Client: The target is a nucleotidyltransferase domain-containing protein from Chloroflexota. Its site spans helices, strands and nearby loops, mixing charged and nonpolar side chains.

The target sequence: MPMMYGFGPQRRQMLDAELQRLIDEMPQLGMESMFLIGPFARGEVGPGTALDLVVVQETDEPTHRRADFWTTHLRPRIGINFYVYTRDEFENPPSRDPVLHDAANNGERVYG

The starting minibinder, 68 residues long: PSPEAEKVLELFKKVVKAADEKSPEMEGALSKAIRAIRRFKRENPEYKEIGEKMIEFLEKYVEEKAAQ

The predicted pose of the binder on its target:
């Protein structure tokens, strides 16, 4: 059966290209390191697949505004979930943080 | 070889295997390999050209196997 050749390869290429753009642009805006988690990290590529990104940066922004900084400045072309931590938070996580747990166990370091 | 180089080779082999089997996981395997190769060549500039050729090869290989 022919692959739905317009969907699978195109979606993968869109996700790959957007991730590469982020890796090129985010360091100058303060990103120190970044980890890919979630579906794309697991190799899942479908029409609704988003990027789930753990970002380590130094910031004085309160937690609830950190993701908006990246969304506003990067204007992503695909769905992206930013989970932003300072270095101290990343190295000394609260006792239960499921995102950092997932990053430590299953995360793929894509920058830093 | 470094742990990063070993990971790149592991992922490369997985793409070839998935493509040979016409696995529905071909595109996902390809994506993982491309990301690992891009990170590897960024961190190891002496491998930039080889890394680019590896990506080109894998993309063509998957495309050819999907068309068979």
């Amino acid at each position: 059966m022919p692959m739905m050749y317009g969907f699978g390869p195109q979606r993968r290429q869109m996700l790959d290209a957007e991730l590469q753009r982020l890796i090129d642009e985010m360091p100058q805006l303060g990103m120190e390191s970044m980890f890919l988690i979630g579906p794309f990290a697991r190799g899942e590529v479908g029409p609704g697949t988003a990027l789930d990104l753990v970002v380590v940066q130094e910031t004085d922004e309160p937690t609830h505004r950190r993701a908006d900084f990246w969304t506003t400045h990067l204007r992503p072309r695909i769905g992206i979930n930013f989970y932003v931590y300072t270095r101290d938070e990343f190295e000394n996580p609260p006792s239960r943080d499921p995102v950092l747990h997932d990053a430590a166990n299953n995360g793929e370091r894509v920058y830093g | 070889p470094s742990p990063e180089a070993e990971k790149v080779l592991e992922l490369f082999k997985k793409v070839v295997k998935a493509a040979d089997e016409k696995s529905p996981e071909m595109e996902g395997a390809l994506s993982k390999a491309i990301r690992a190769i891009r990170r590897f060549k960024r961190e190891n500039p002496e491998y930039k050209e080889i890394g680019e050729k590896m990506i080109e090869f894998l993309e063509k290989y998957v495309e050819e196997k999907a068309a068979q």

How do they meet?

Consultant: Mainly through the binder's second helix, with a contribution from its third. All structures and binding effects here are computed, not measured. Each trial is compared with the baseline, the best design so far.

Client: What does R42W do in the binder's second helix?

Consultant: It is predicted to impair binding. Binder Arg42 hydrogen-bonds to the backbone of target Val110, whereas the tryptophan variant has no reliable pose. A rigid ring may be unable to reproduce that bond.

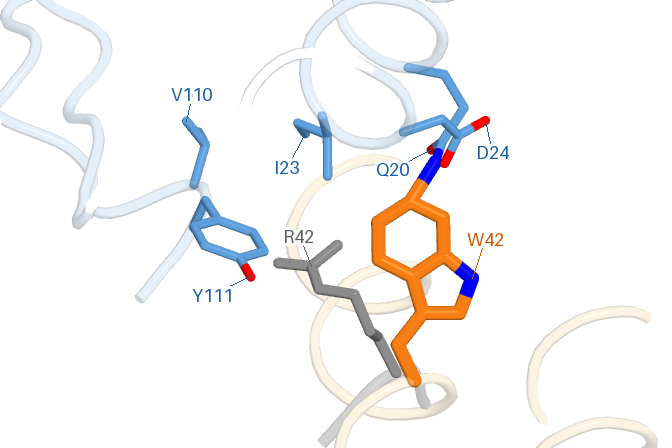
R42W, with the old side chain gray, the new one orange, and target residues including Ile23 and Val110 blue. Throughout, dashed lines are the polar contacts of just the one model drawn; only those that persist from model to model count as bonds in the text.

Client: And I34K, on the same helix?

Consultant: Predicted binding is about the same, so the baseline stays. Binder Ile34 grazes target Arg12 and Asp16, while lysine finds no steady partner. Binder Arg35 gains a salt bridge to Asp16, but binder Glu27 loses its contacts with target Gly8, Pro9 and Arg12, perhaps an even trade.

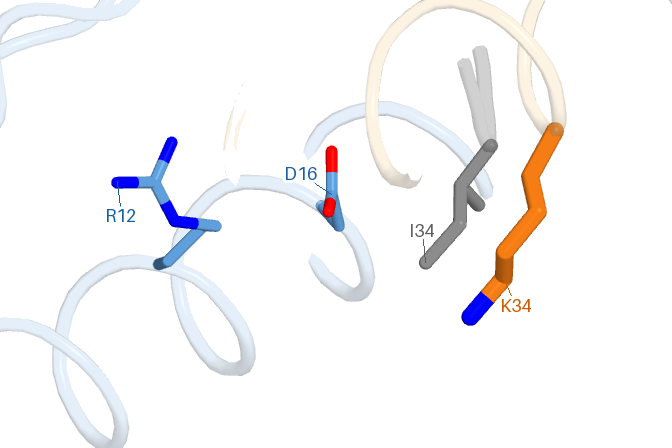
I34K beside target Arg12 and Asp16.

Client: How about R42M?

Consultant: The modelled interface deteriorates, with no dependable placement of the binder. Methionine is flexible, but its side chain cannot donate arginine's hydrogen bond to target Val110.

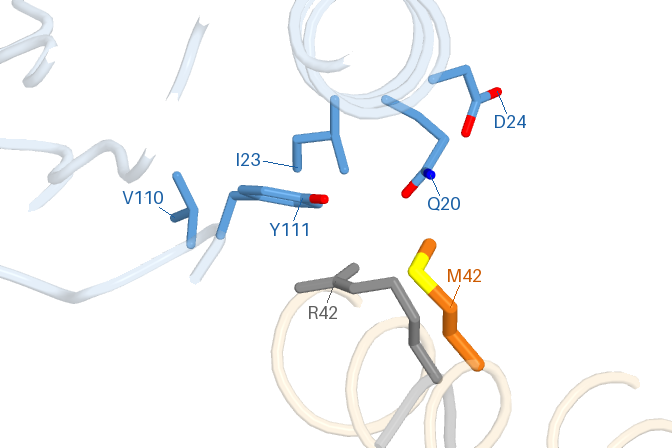
R42M near target Ile23, Val110 and Tyr111.

Client: What about A67S, in the third helix?

Consultant: The modelled interface is essentially unchanged, and the edit is not kept. Neither alanine nor serine makes lasting contact with the target.

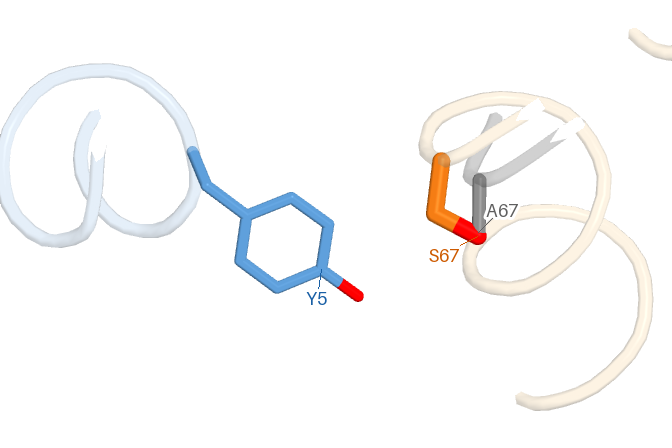
A67S with target Tyr5.

Client: What happens with R35Y, in the second helix?

Consultant: It is predicted to destabilize the complex. Binder Arg35 lies against target Leu19, Leu36 and Phe40, hydrogen-bonds to the Phe40 backbone and forms a salt bridge with target Glu108. Tyrosine yields no trustworthy pose, plausibly because it lacks that combination of flexible stem and charged tip.

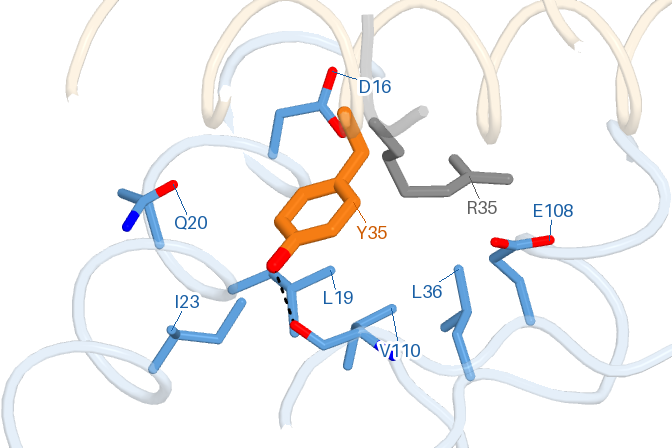
R35Y among target Leu19, Leu36 and Glu108.

Client: And K32Y with R42F, both on that helix?

Consultant: Together they are predicted to impair binding. Binder Lys32 rests against the target's Arg42, while the binder's own Arg42 bonds to target Val110. With both aromatic, the pose is uncertain, and their effects cannot be separated.

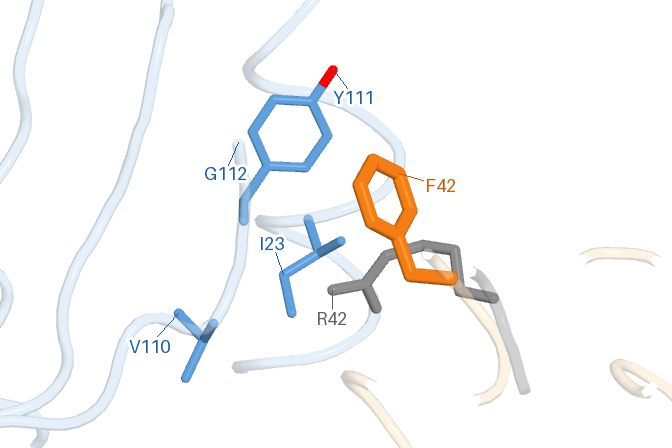
R42F near target Ile23, Val110 and Tyr111.

Client: What does R42N give?

Consultant: A complex predicted to be less stable, with no settled pose. Asparagine can donate hydrogen bonds but may be too short to reach the backbone of target Val110.

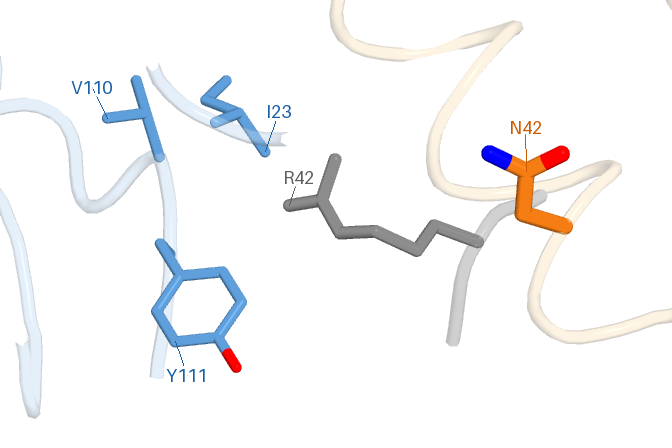
R42N with target Ile23, Val110 and Tyr111.

Client: How does E27Q fare, early in the second helix?

Consultant: It is predicted to improve binding and becomes the baseline. Binder Glu27 touches target Gly8 and Pro9 and forms a salt bridge with Arg12. Glutamine keeps the packing, hydrogen-bonds to Arg12 instead, and also nestles against Arg12 and target Val45. A neutral amide probably tolerates this partly nonpolar spot better than a charge.

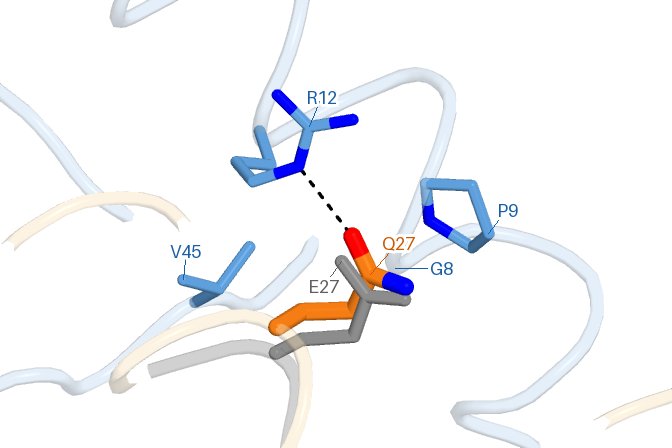
E27Q among target Gly8, Pro9, Arg12 and Val45.

Client: What about S23H, in a binder loop, with Q27E?

Consultant: The modelled interface deteriorates sharply. Binder position 23 has no steady target contact either way. Glutamate restores the salt bridge to target Arg12 but gives up Val45. That fits the previous trial, though histidine may contribute.

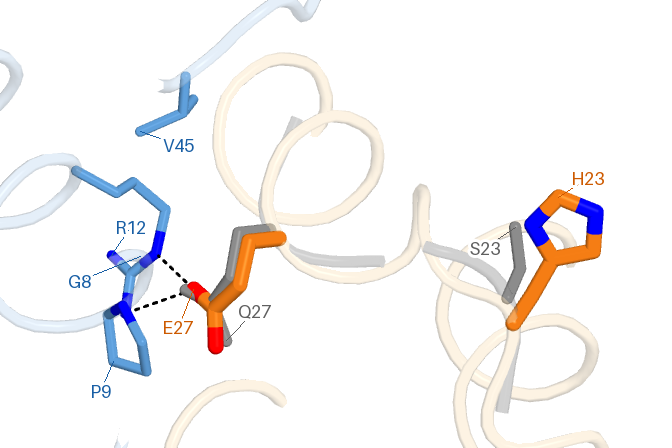
Q27E and S23H, with target Gly8, Pro9, Arg12 and Val45.

Client: And R38L, in the second helix?

Consultant: It is predicted to impair binding. Arginine and leucine both lean on target Gln20, so the contacts do not explain the loss.

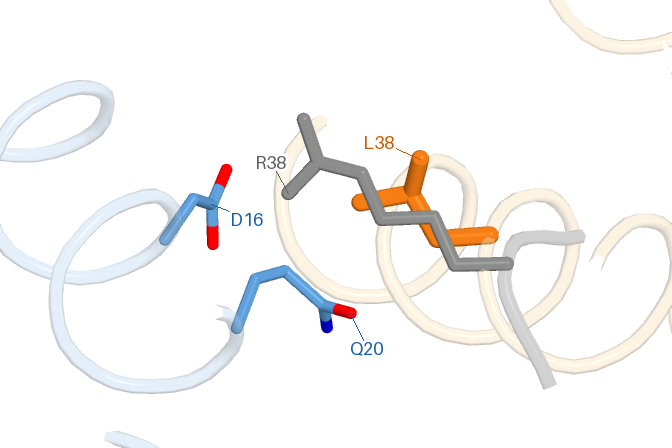
R38L beside target Asp16 and Gln20.

Client: What comes of I34F?

Consultant: Predicted binding holds roughly level, so isoleucine stays. Phenylalanine likewise only brushes target Arg12 and Asp16. Binder Glu59 loses its salt bridge to Arg12, with no evident net cost.

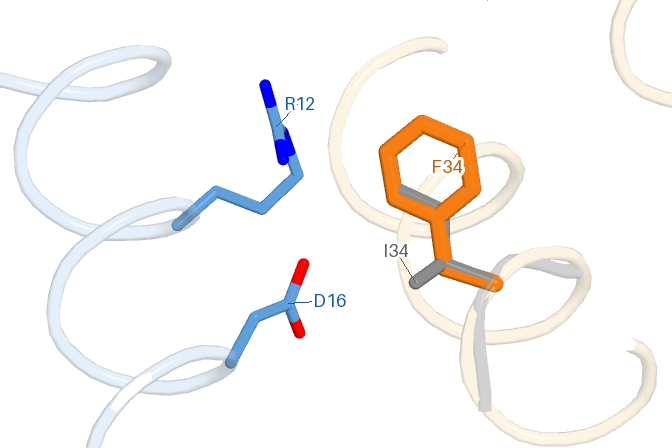
I34F beside target Arg12 and Asp16.

Client: Suppose the loop edit K22G accompanies Q27E?

Consultant: The pair is predicted to destabilize the complex greatly. Neither residue at binder position 22 engages the target. Glu27 pairs with target Arg12 but lacks glutamine's contacts with Gly8 and Val45. Glycine might also loosen the loop, so the cause may be shared.

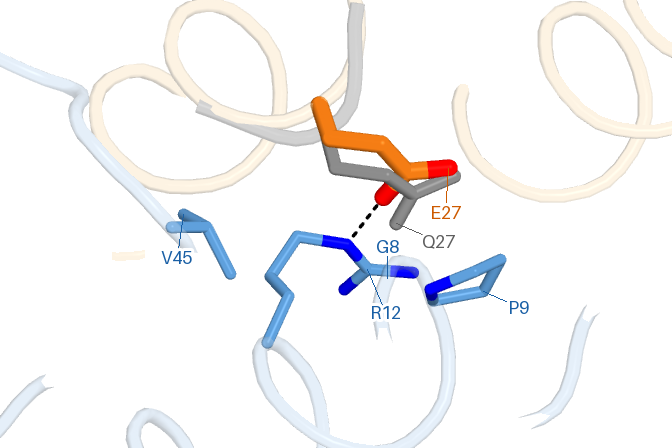
Q27E with target Gly8, Pro9, Arg12 and Val45.

Client: What does S31H do, in the second helix?

Consultant: It is predicted to impair binding severely. Binder Ser31 tucks against target Arg12 and Phe40 and hydrogen-bonds to Asp16. Histidine leaves no credible pose, suggesting too little room for a ring.

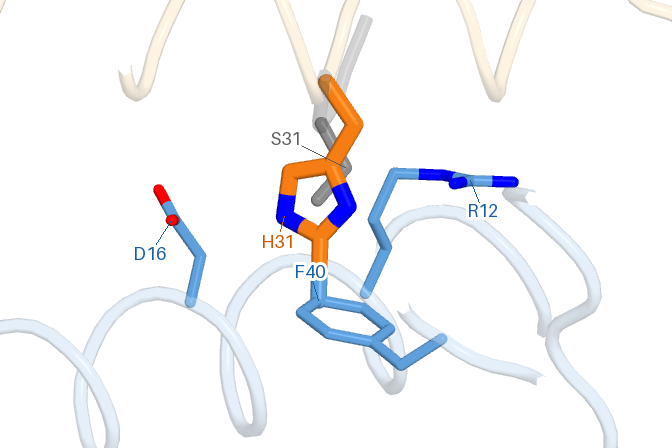
S31H among target Arg12, Asp16 and Phe40.

Client: And next door, K32W?

Consultant: The modelled interface deteriorates badly. Binder Lys32 lies along target Arg42, but the tryptophan variant cannot be placed reliably. A slender, flexible chain may fit where a broad ring cannot.

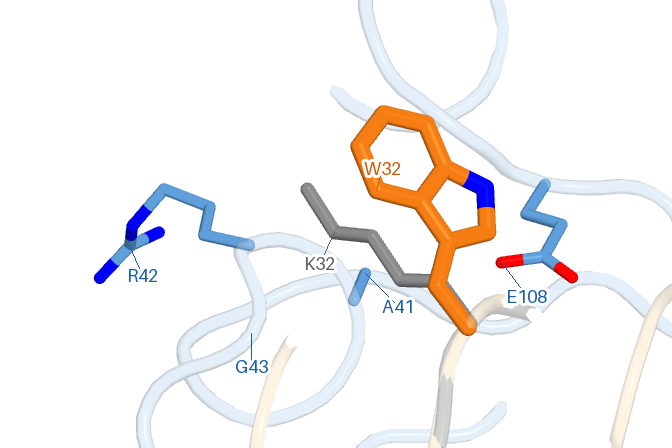
K32W near target Ala41, Arg42 and Gly43.

Client: How about R39Y, farther along that helix?

Consultant: The modelled interface improves, and the edit joins E27Q in the baseline. Binder Arg39 hydrogen-bonds to the backbone of target Arg109, but puts like charges close together. Tyrosine instead packs against target Arg109, Val110 and Tyr111, and binder Arg42 gains contact with Tyr111. Less repulsion and broader packing are likely reasons.

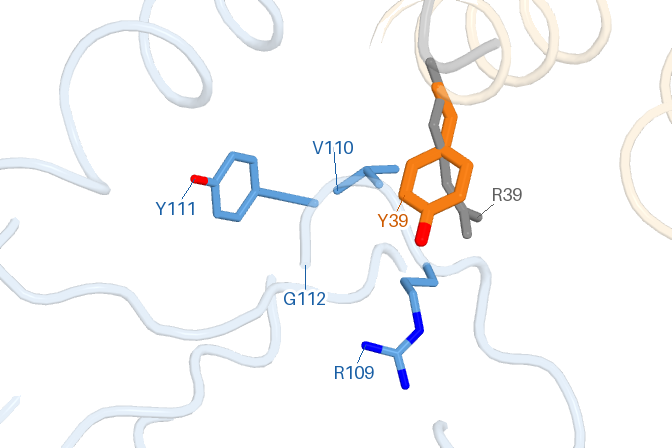
R39Y beside target Arg109, Val110, Tyr111 and Gly112.

Client: What follows from R35W?

Consultant: It is predicted to destabilize the complex severely, and no convincing pose emerges. Like tyrosine, tryptophan cannot replace arginine's salt bridge to target Glu108, and it may fit poorly beside target Leu19 and Leu36.

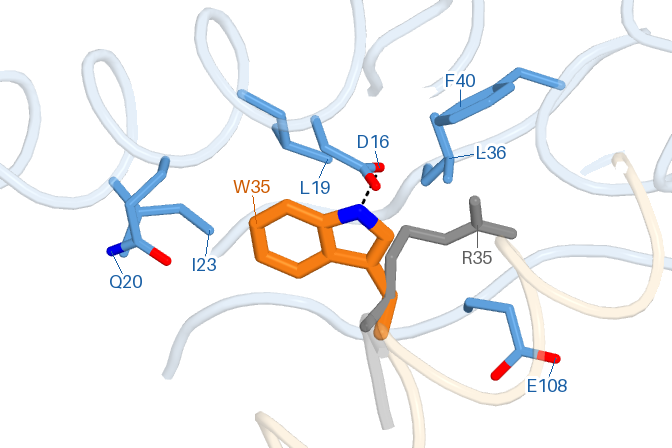
R35W among target Leu19, Leu36, Phe40 and Glu108.

Client: And K41G in the second helix, with E59I in the third?

Consultant: Together they are predicted to stabilize the complex, and both are carried forward. Binder position 41 has no steady target contact before or after. Ile59 gives up glutamate's salt bridge and merely skims target Arg12. Elsewhere, binder Ile34 gains packing against target Asp16, binder Gln27 renews contact with target Val45, and binder Arg42 trades target Tyr111 for Ile23. The helix may settle differently, but neither edit can take sole credit.

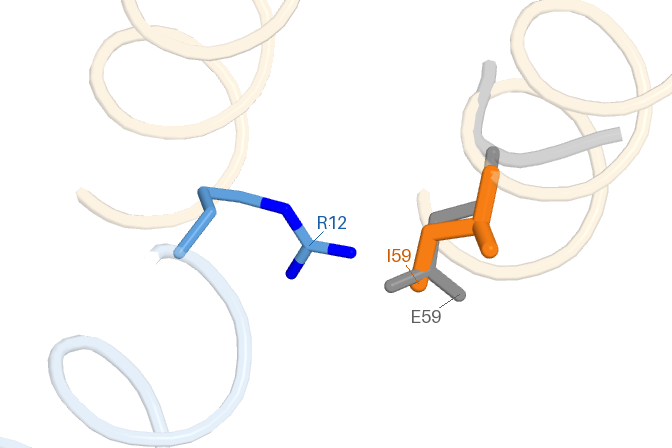
E59I beside target Arg12.

Client: What about R35I with Y39F?

Consultant: They are predicted to impair binding greatly, leaving the pose unresolved. Isoleucine cannot make binder Arg35's polar bonds to target Phe40 and Glu108. In this baseline, binder Tyr39 also hydrogen-bonds to the backbone of target Gly112, which phenylalanine's ring cannot do. Either loss could matter.

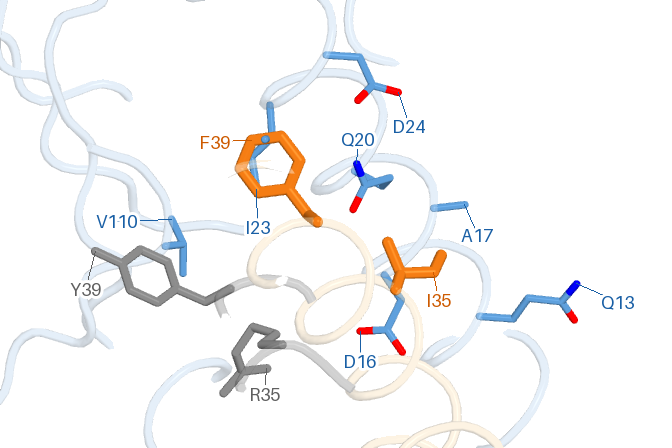
R35I and Y39F laid onto the earlier design's pose, with target residues including Asp16, Gln20 and Val110.

Client: And Q27R with S31N?

Consultant: The modelled interface deteriorates steeply, with no reliable arrangement. Arginine would put positive charge beside target Arg12, where binder Gln27 hydrogen-bonds, and asparagine may crowd serine's spot against target Phe40. This trial isolates neither.

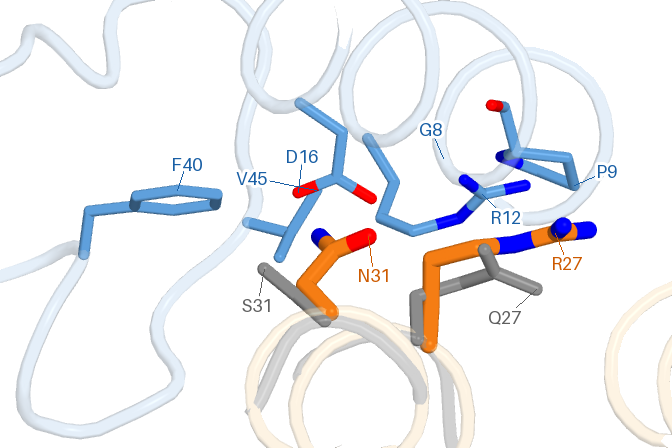
Q27R and S31N laid onto the earlier design's pose, with target residues including Arg12, Phe40 and Val45.

Client: Which design is best overall?

Consultant: The one carrying E27Q, R39Y, K41G and E59I. It is predicted to bind far better than the start, and its interface is modelled with confidence.

Its sequence: PSPEAEKVLELFKKVVKAADEKSPEMQGALSKAIRAIRYFGRENPEYKEIGEKMIEFLIKYVEEKAAQ

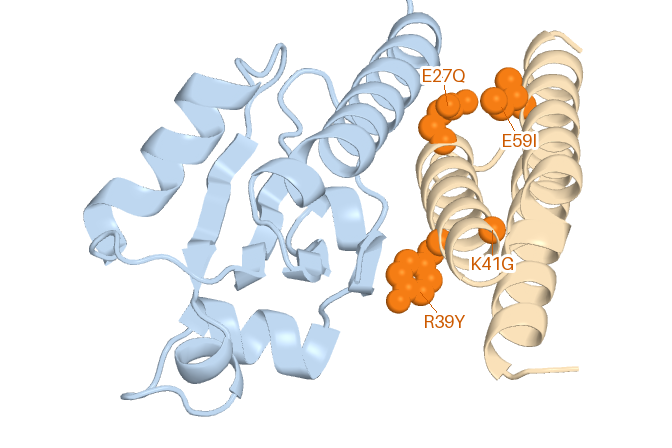
The whole final complex, target pale blue and binder pale orange, with side chains that differ from the start as orange spheres.

Client: So what does this target want from a binder?

Consultant: The predictions favor a helix carrying Arg35, which spans target Leu19, Leu36 and Phe40 and pairs with Glu108. Toward one end, they favor neutral Gln27 against target Arg12 and Val45, small Ser31 by target Phe40, and slender Lys32 along target Arg42, with binder Leu30 and Ile34 adding nonpolar packing against Arg12. Toward the other, they favor binder Tyr39 along target Arg109 to Gly112, and binder Arg42 reaching the backbone of target Val110. Binder Arg38 is preferred to leucine, while Gly41 and Ile59 are supported only as a pair.

They disfavor rings at binder positions 31, 32, 35 and 42, loss of arginine's long, hydrogen-bonding side chain at 35 or 42, a charge at 27, and a positive residue at 39 facing target Arg109.